# Mutating a nanobody against an Armillaria ubiquitin-like protein

The target is a ubiquitin-like protein from Armillaria, or possibly one domain of it: MSTVASSSQLSPPPKFETDDDELVSNSDSITLKVLASTGHEKTFKLKSSTSLRKLFHVYAQTTGKDIDTLKFIYEGQRLNPHYTPKMYSMENEDTIDVMLEQIGGMARK

The starting nanobody, numbered sequentially along the chain rather than by an antibody scheme: QVQLVESGGGLVQAGGSLRLSCAASGSISGIRAMGWYRQAPGKQRELVAAIYSNGNITYADSVKGRFTLSRDNAKNTVYLQMNSLKPEDTAVYYCNVRLSRSYWGQGTQVTVSS

The predicted pose of the binder on its target:
Amino acid sequence: MSTVASSSQLSPPPKFETDDDELVSNSDSITLKVLASTGHEKTFKLKSSTSLRKLFHVYAQTTGKDIDTLKFIYEGQRLNPHYTPKMYSMENEDTIDVMLEQIGGMARK
Amino acid sequence: QVQLVESGGGLVQAGGSLRLSCAASGSISGIRAMGWYRQAPGKQRELVAAIYSNGNITYADSVKGRFTLSRDNAKNTVYLQMNSLKPEDTAVYYCNVRLSRSYWGQGTQVTVSS
């Protein structure tokens, strides 16, 4: 008992992708589409409570882009990387636009 | 299905103006955004401007102050007014309409001569 969790405290055999107390499959997961400046679209699934910075980093890594050269737009509004999809009231299958960042007219690496 | 009809391209001298239009029809309930992309020879396609269902508009930095995007909601049509055109604006311009997925026009050539 002391070295392992008590079996009386164990959850029923859980489906981990549905680990929510309300038994609602949409409680914290959201699928977002990221539409590149080229018109190509990539789809990402994340928790709606996850910082958007994480999404931006994964996108930049996946596409081989420098994150500092990218601007992320939702519904015409530039996204704050510290905010979450939930804070922006994003819905499943919403689209985020990616554009080149204008930085004083100087090229950056 | 979704159908897009683009018009308004052509040849114009630097400093001149053109107005592009794109009308969407068909199964178009729930449009989330409409706008324009462009592709110059040898370059990647880029977003020029988009208008969203909430009325917000995004412009590429290279066109701000010169291009104006507007929408006629009754006709599901967007217009791109292009003023003070420069040779670097020369490209094929593609209409983009977003529902559950993106739909693309056939493209219209804009050529700006110096």

Every structure and every effect on binding below came from a prediction model, so they are presumably reasonable guesses, but none was measured.

Step 1. S53→H / T58→I increased predicted affinity. In the binder's CDR2, S53 had only grazed target E75, whereas the longer histidine formed a hydrogen bond with it. T58 had rested on target M99, and isoleucine lay against target I73 and G76 instead, a nonpolar surface that plausibly suits a side chain without a hydroxyl. Either change could have supplied the gain. Both were kept, making this the parent, the best design so far and the base for the next mutations.

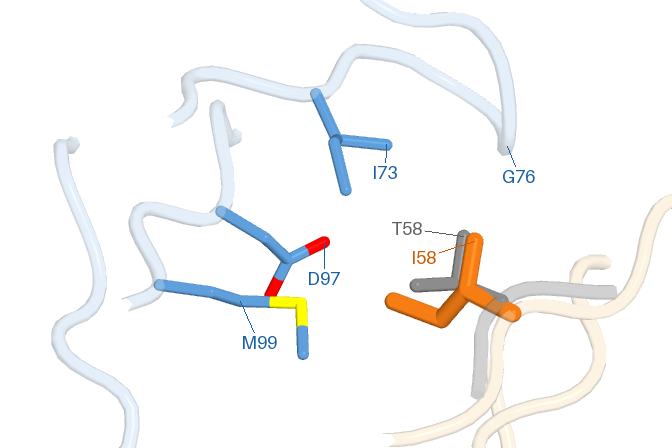
T58→I near target I73, G76 and M99, with the old side chain in gray, the new one in orange and target residues in blue. Each close-up shows one of several predicted models, with close polar atoms joined by dashes; the text follows the consensus of the predictions, so the two can differ.

Step 2. R32→F / R98→M was predicted to impair binding severely. Binder R32, in CDR1, had formed salt bridges with target E75 and D94, and binder R98, in CDR3, had formed one with target D97. Phenylalanine and methionine are bulky but uncharged, so neither could replace those pairings. The model found no convincing way to dock the variant, and the parent stayed.

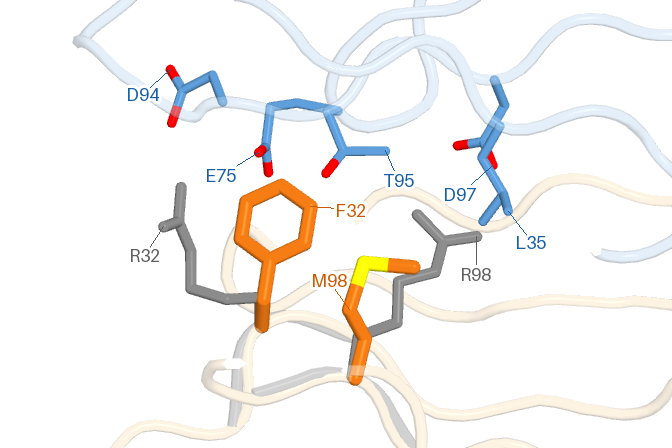
R32→F / R98→M laid onto the parent's pose, with target E75, D94 and D97.

Step 3. Y52→E scored far below the parent. This CDR2 tyrosine had lain across target E75 and G76 while hydrogen bonding to target D97. Glutamate removed the ring and brought a negative charge to a site already holding two acidic residues. That is a likely reason the binder no longer had a reliable placement, and the mutation was dropped.

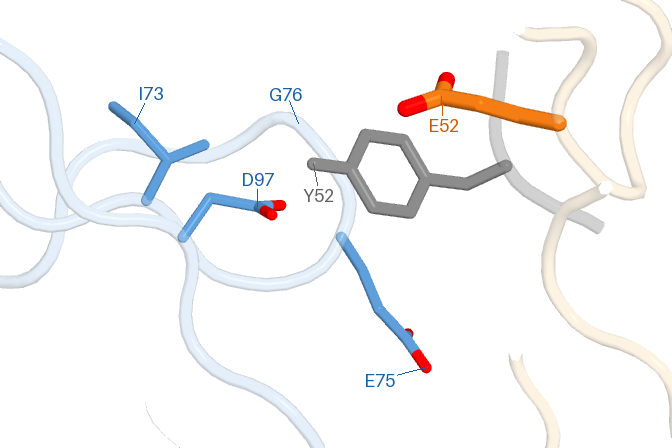
Y52→E beside target E75, G76 and D97.

Step 4. Y52→W left predicted affinity about level. Tryptophan covered target E75 and G76 as tyrosine had, and it still touched target D97, though without the hydrogen bond. In this background a broad aromatic face seemed able to make up for the missing hydroxyl. With nothing gained, the parent kept its tyrosine.

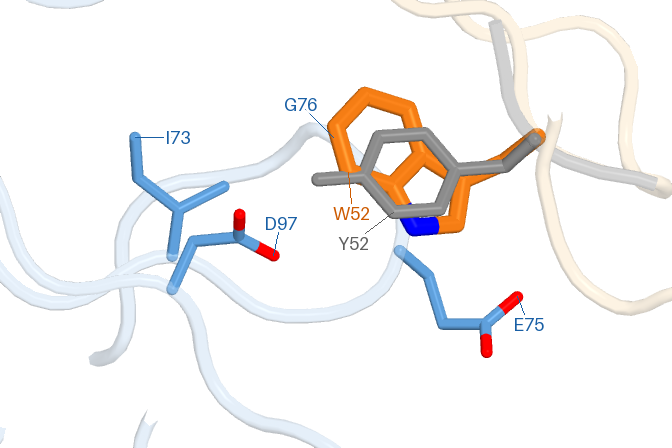
Y52→W beside target E75, G76 and D97.

Step 5. With S102→D, the modelled interaction got much stronger. The CDR3 serine had made no consistent contact with the target, and the aspartate sat near target E41, a pairing of like charges that would normally be unfavorable. The new contacts appeared elsewhere: binder Q44 hydrogen bonded to target K65, binder R45 leaned on target S37, and binder R98 lay against target T95. Aspartate may have altered how the loop sat, but its own contacts do not explain the gain. This variant became the parent.

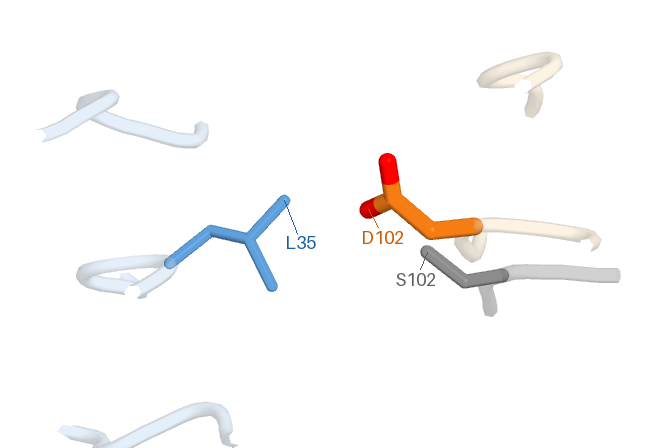
S102→D, shown with target L35.

Step 6. Y52→W / N56→Y was expected to hurt a great deal. Binder W52 touched target I73, E75 and G76 but lacked tyrosine's hydrogen bond to D97. Further along CDR2, N56 had bonded to the backbone of target E75, and Y56 gave that up while lying on target G76 and Q77. In the binder's framework, Q44 lost its bond to target K65 and W104 came away from target G39. Two polar anchors had been traded for bulk at once, so this step alone could not say which mattered. Neither mutation was kept.

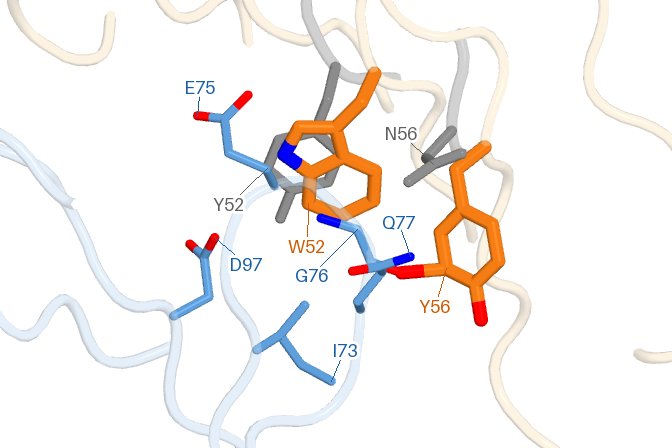
Y52→W / N56→Y with target I73, E75, G76, Q77 and D97.

Step 7. Y52→W, now by itself on the parent carrying D102, sharply decreased predicted affinity. Tryptophan still covered target E75 and G76 but had no contact with D97. Two contacts gained in step 5 also vanished, binder Q44 with target K65 and binder R45 with target S37. The swap that had been neutral in step 4 was costly here, perhaps because this parent's fit left less room for a larger ring. It could also account for much of step 6. Tyrosine stayed.

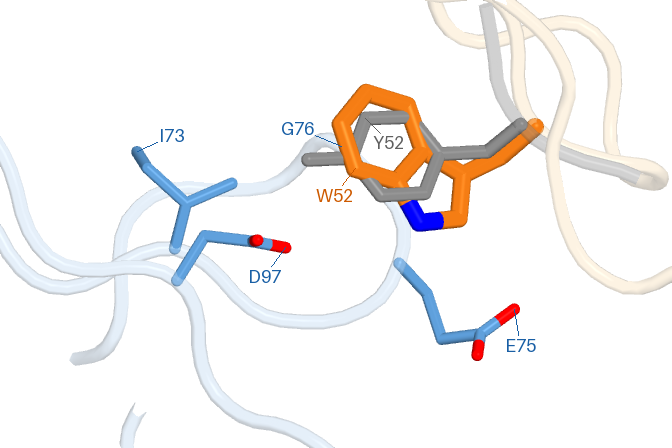
Y52→W near target I73, E75, G76 and D97.

Step 8. Y52→D made the modelled interaction far weaker, and no dependable complex emerged. Aspartate is too short to cover target E75 and G76 as the ring had, and its carboxylate would be expected to repel target D97 where tyrosine had bonded to it. Like glutamate, it was discarded.

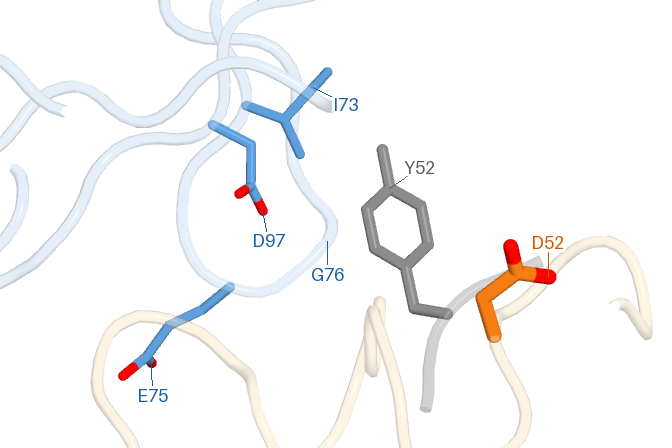
Y52→D beside target E75, G76 and D97.

Step 9. R98→S brought a large fall in predicted affinity. The binder's arginine had lain along target T95 and formed a salt bridge with target D97, both in a strand. Serine has neither the reach nor the charge for this, and the model could not place the variant with confidence. Unlike step 2, this isolated R98 and showed how much the prediction depended on it. The parent was unchanged.

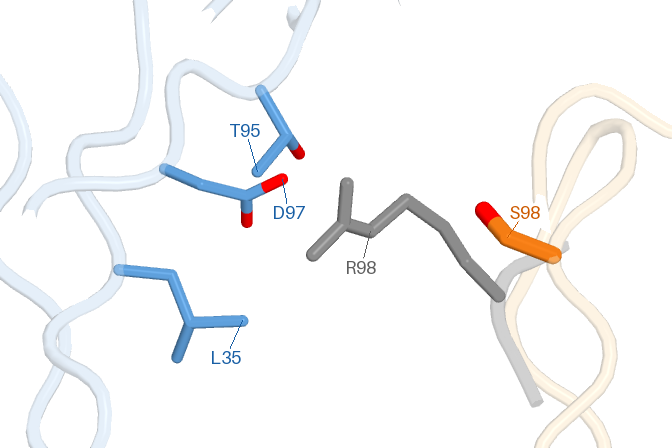
R98→S with target L35, T95 and D97.

Step 10. Y52→K / D102→Y scored far below the parent, with no trustworthy binding mode. Lysine might seem a good partner for target E75 and D97, but a flexible chain cannot offer the flat face that tyrosine had presented. The second mutation removed the like-charge pairing with target E41, yet also removed the aspartate behind the gain in step 5. Either could have done the damage, and both were dropped.

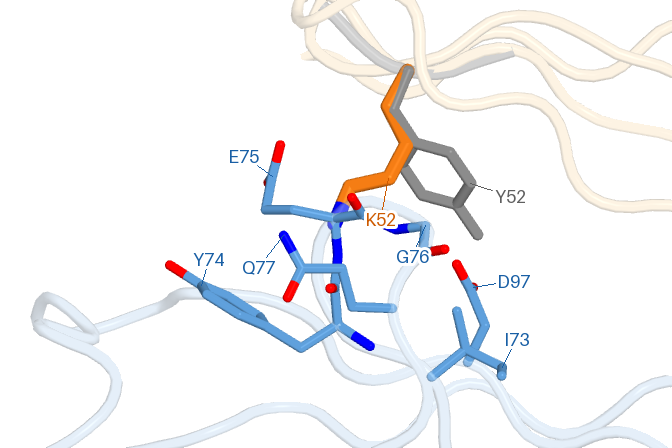
Y52→K laid onto the parent's pose, with target E75, G76 and D97.

Step 11. R32→H / N56→S was predicted to impair binding greatly. Binder H32 touched and hydrogen bonded to target E75, but arginine's salt bridges to E75 and D94 were gone. Binder S56 bonded to the backbone of target G76, where asparagine had bonded to that of E75. In the framework, binder L47 gained a backbone hydrogen bond with target S37 but left M99, while Q44 and R45 lost their contacts with target K65 and S37. Replacing a charged arginine with a shorter, mostly neutral histidine is a plausible cause, though it was not tested alone. The parent stood.

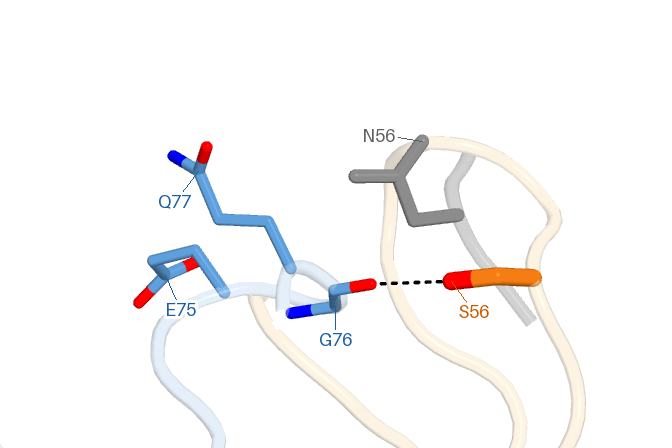
N56→S beside target E75, G76 and Q77.

Step 12. I58→V / R98→K weakened the modelled interaction drastically, conservative as both swaps look. Binder I58 had by now spanned target I73, G76 and M99, and valine is one carbon smaller. Lysine kept the charge of binder R98, but not the flat guanidinium group that can make two hydrogen bonds to a carboxylate such as target D97. With no credible docked structure and two changes together, the cause remained open. Neither was carried forward.

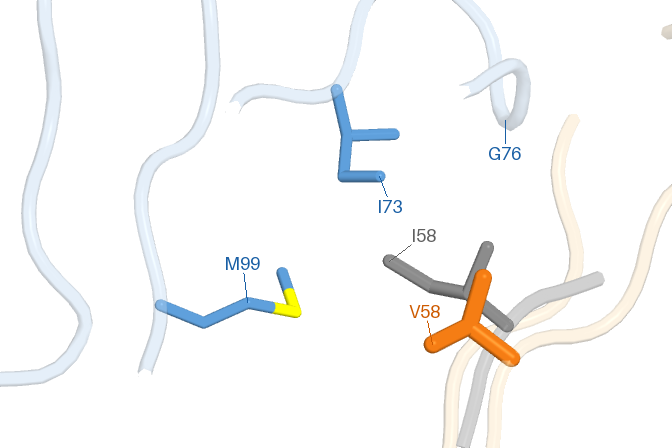
I58→V with target I73, G76 and M99.

Step 13. Y52→V / S100→N was expected to hurt badly, and the binder's position became uncertain. Valine could neither cover target E75 and G76 as broadly as tyrosine nor hydrogen bond to D97. Binder S100, in CDR3, had made a backbone hydrogen bond to target K33, which asparagine could in principle have kept. Earlier steps make position 52 the likelier cause, without clearing N100. The pair was set aside.

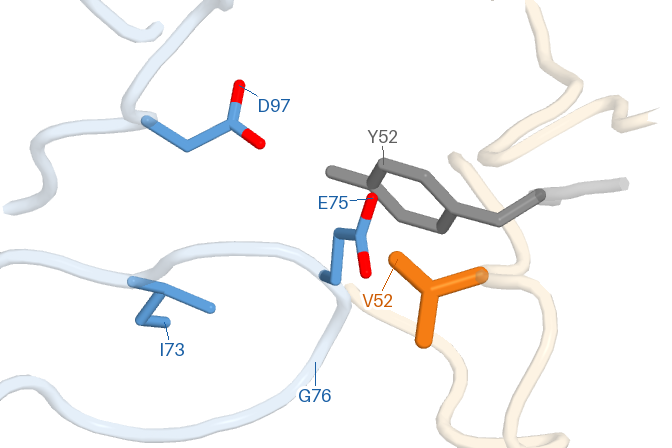
Y52→V near target E75, G76 and D97.

Step 14. After Y52→L / I58→S, predicted affinity decreased steeply. Leucine kept position 52 hydrophobic but supplied no ring and no partner for target D97. Serine removed most of the nonpolar bulk that had faced target I73, G76 and M99. Thinning both CDR2 side chains probably left too little to seat the loop, and the model settled on no clear arrangement. The parent stayed.

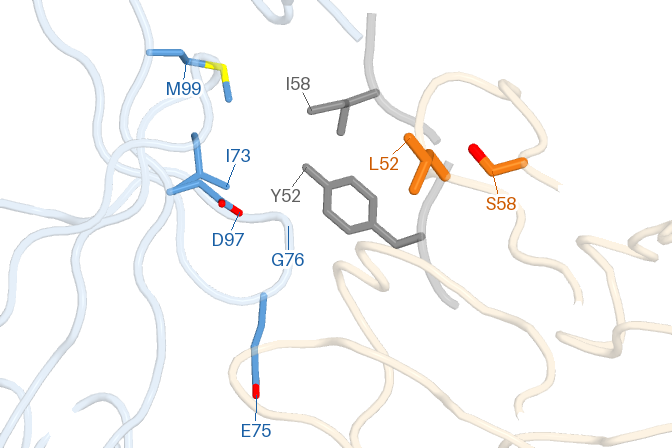
Y52→L / I58→S with target I73, E75, G76, D97 and M99.

Step 15. Y52→R scored far below the parent and gave no reliable complex. Arginine could in principle have paired with target E75 or D97, the residues tyrosine had contacted. However, both already had arginine partners in binder R32 and R98, so another positive charge may simply have crowded them. With both acids and a base faring poorly on their own, this position appeared to depend on aromatic shape. Tyrosine was retained.

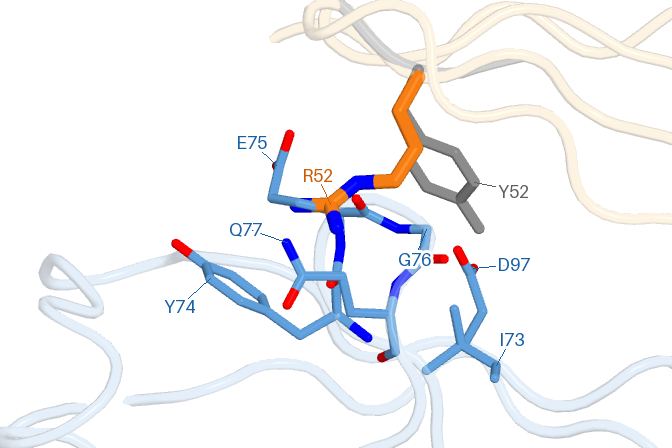
Y52→R laid onto the parent's pose, with target E75, G76 and D97.

Step 16. N56→G / Y59→F was predicted to impair binding, though less than the preceding steps. Without a side chain, binder G56 lost the hydrogen bond to the backbone of target E75 and only brushed G76. Binder residue 59, also in CDR2, barely reached target M99 as either tyrosine or phenylalanine. The contacts therefore point to position 56, although the mutations were not separated. Both were discarded.

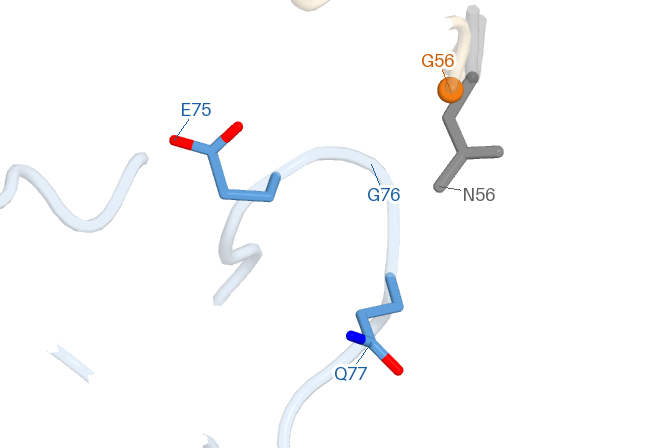
N56→G beside target E75, G76 and Q77.

Step 17. N56→Y / I58→Y increased predicted affinity. Binder Y56 lay on target G76 without asparagine's backbone hydrogen bond, and Y58 rested on target M99, giving up isoleucine's contacts with I73 and G76. The whole binder shifted. Its R32 now also pressed against target E75, and its L47 touched target S37 and made a backbone hydrogen bond with it, while the Q44 and R45 contacts from step 5 disappeared. Glycine leaves backbone exposed for a ring to lie on, and methionine pairs well with aromatics, so the tyrosines may have supported a better overall fit. Y56 had also been in step 6, but alongside W52. Neither tyrosine could be credited alone, and both entered the new parent.

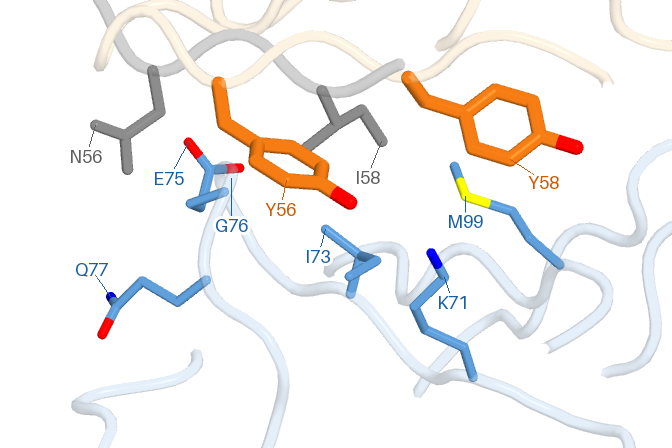
N56→Y / I58→Y with target I73, E75, G76 and M99.

Step 18. Y56→I / Y58→I made the modelled interaction much weaker. Binder I56 still touched target G76, and I58 regained I73 and G76 alongside M99. But the binder moved again, so that its Y52 no longer lay against target D97 and its framework D61 lost a hydrogen bond to target Q102. Touching more residues at position 58 was evidently not enough, and the rings may have mattered for how they positioned the rest of the binder. The tyrosines stayed.

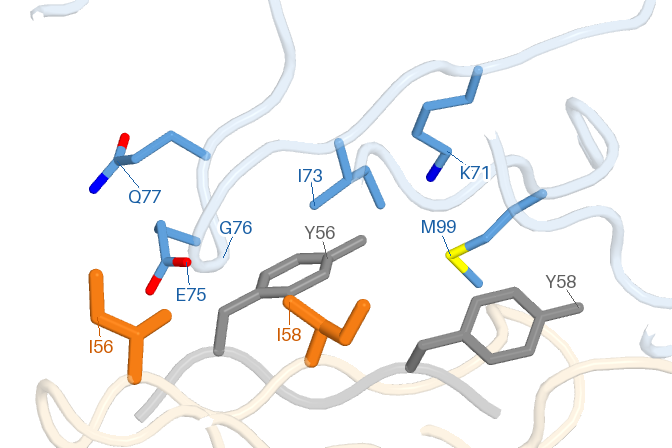
Y56→I / Y58→I with target I73, G76 and M99.

Step 19. Y52→K / R98→Q was expected to hurt severely. Binder Y52 had been covering target I73, E75, G76 and D97 and hydrogen bonding to D97, while binder R98 lay on target T95 and formed a salt bridge to that same aspartate. The variant replaced both partners of D97, losing the ring at one position and the charge at the other. The model could not dock it convincingly, and it was dropped.

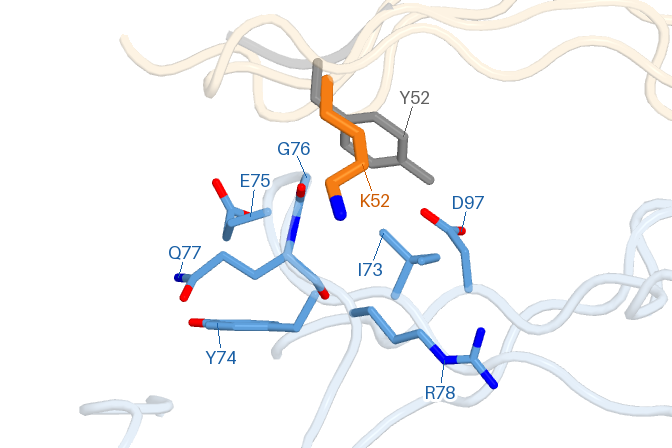
Y52→K laid onto the parent's pose, with target I73, E75, G76 and D97.

The best design overall came from step 17. It carried S53→H / N56→Y / T58→Y / S102→D relative to the start, scored far above it, and had a confidently predicted interface: QVQLVESGGGLVQAGGSLRLSCAASGSISGIRAMGWYRQAPGKQRELVAAIYHNGYIYYADSVKGRFTLSRDNAKNTVYLQMNSLKPEDTAVYYCNVRLSRDYWGQGTQVTVSS

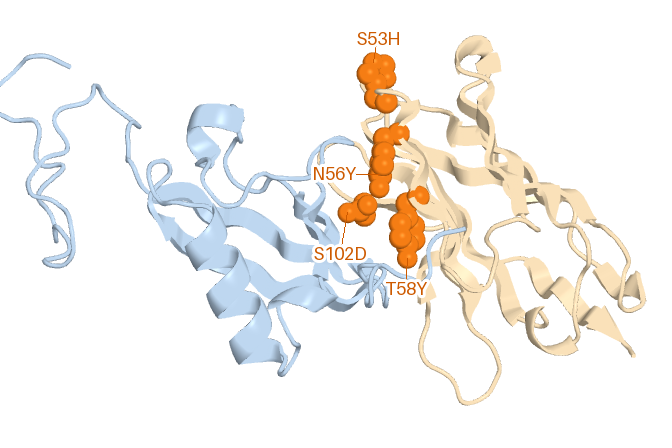
The final complex, with the target in pale blue, the binder in pale orange and side chains that differ from the start as orange spheres.

The predictions favor a binder that meets this target's acidic patch with two arginines and a tyrosine. Binder R98 lies along target T95 and pairs with D97, while binder R32 pairs with target E75 and D94. Every variant that replaced either scored far lower, though only R98 was changed alone. Between the acidic residues, binder Y52 covers target I73, E75 and G76 and gives D97 a second partner. Tryptophan matched it in only one background, and no variant with a charged or aliphatic residue there docked reliably.

Around that core, the predictions favor tyrosines together at binder positions 56 and 58, over target G76 and M99, with binder N54 bonding to the backbone of target E75 and G76. The framework contributes through L47 at target S37 and D61 at target Q102. Aspartate at binder position 102 is favored too, although the contacts do not say why, while H53 was never assessed separately. The changes to avoid, by these predictions, are shortening or neutralizing the arginines, putting either charge at position 52, and trading the CDR2 rings for smaller side chains.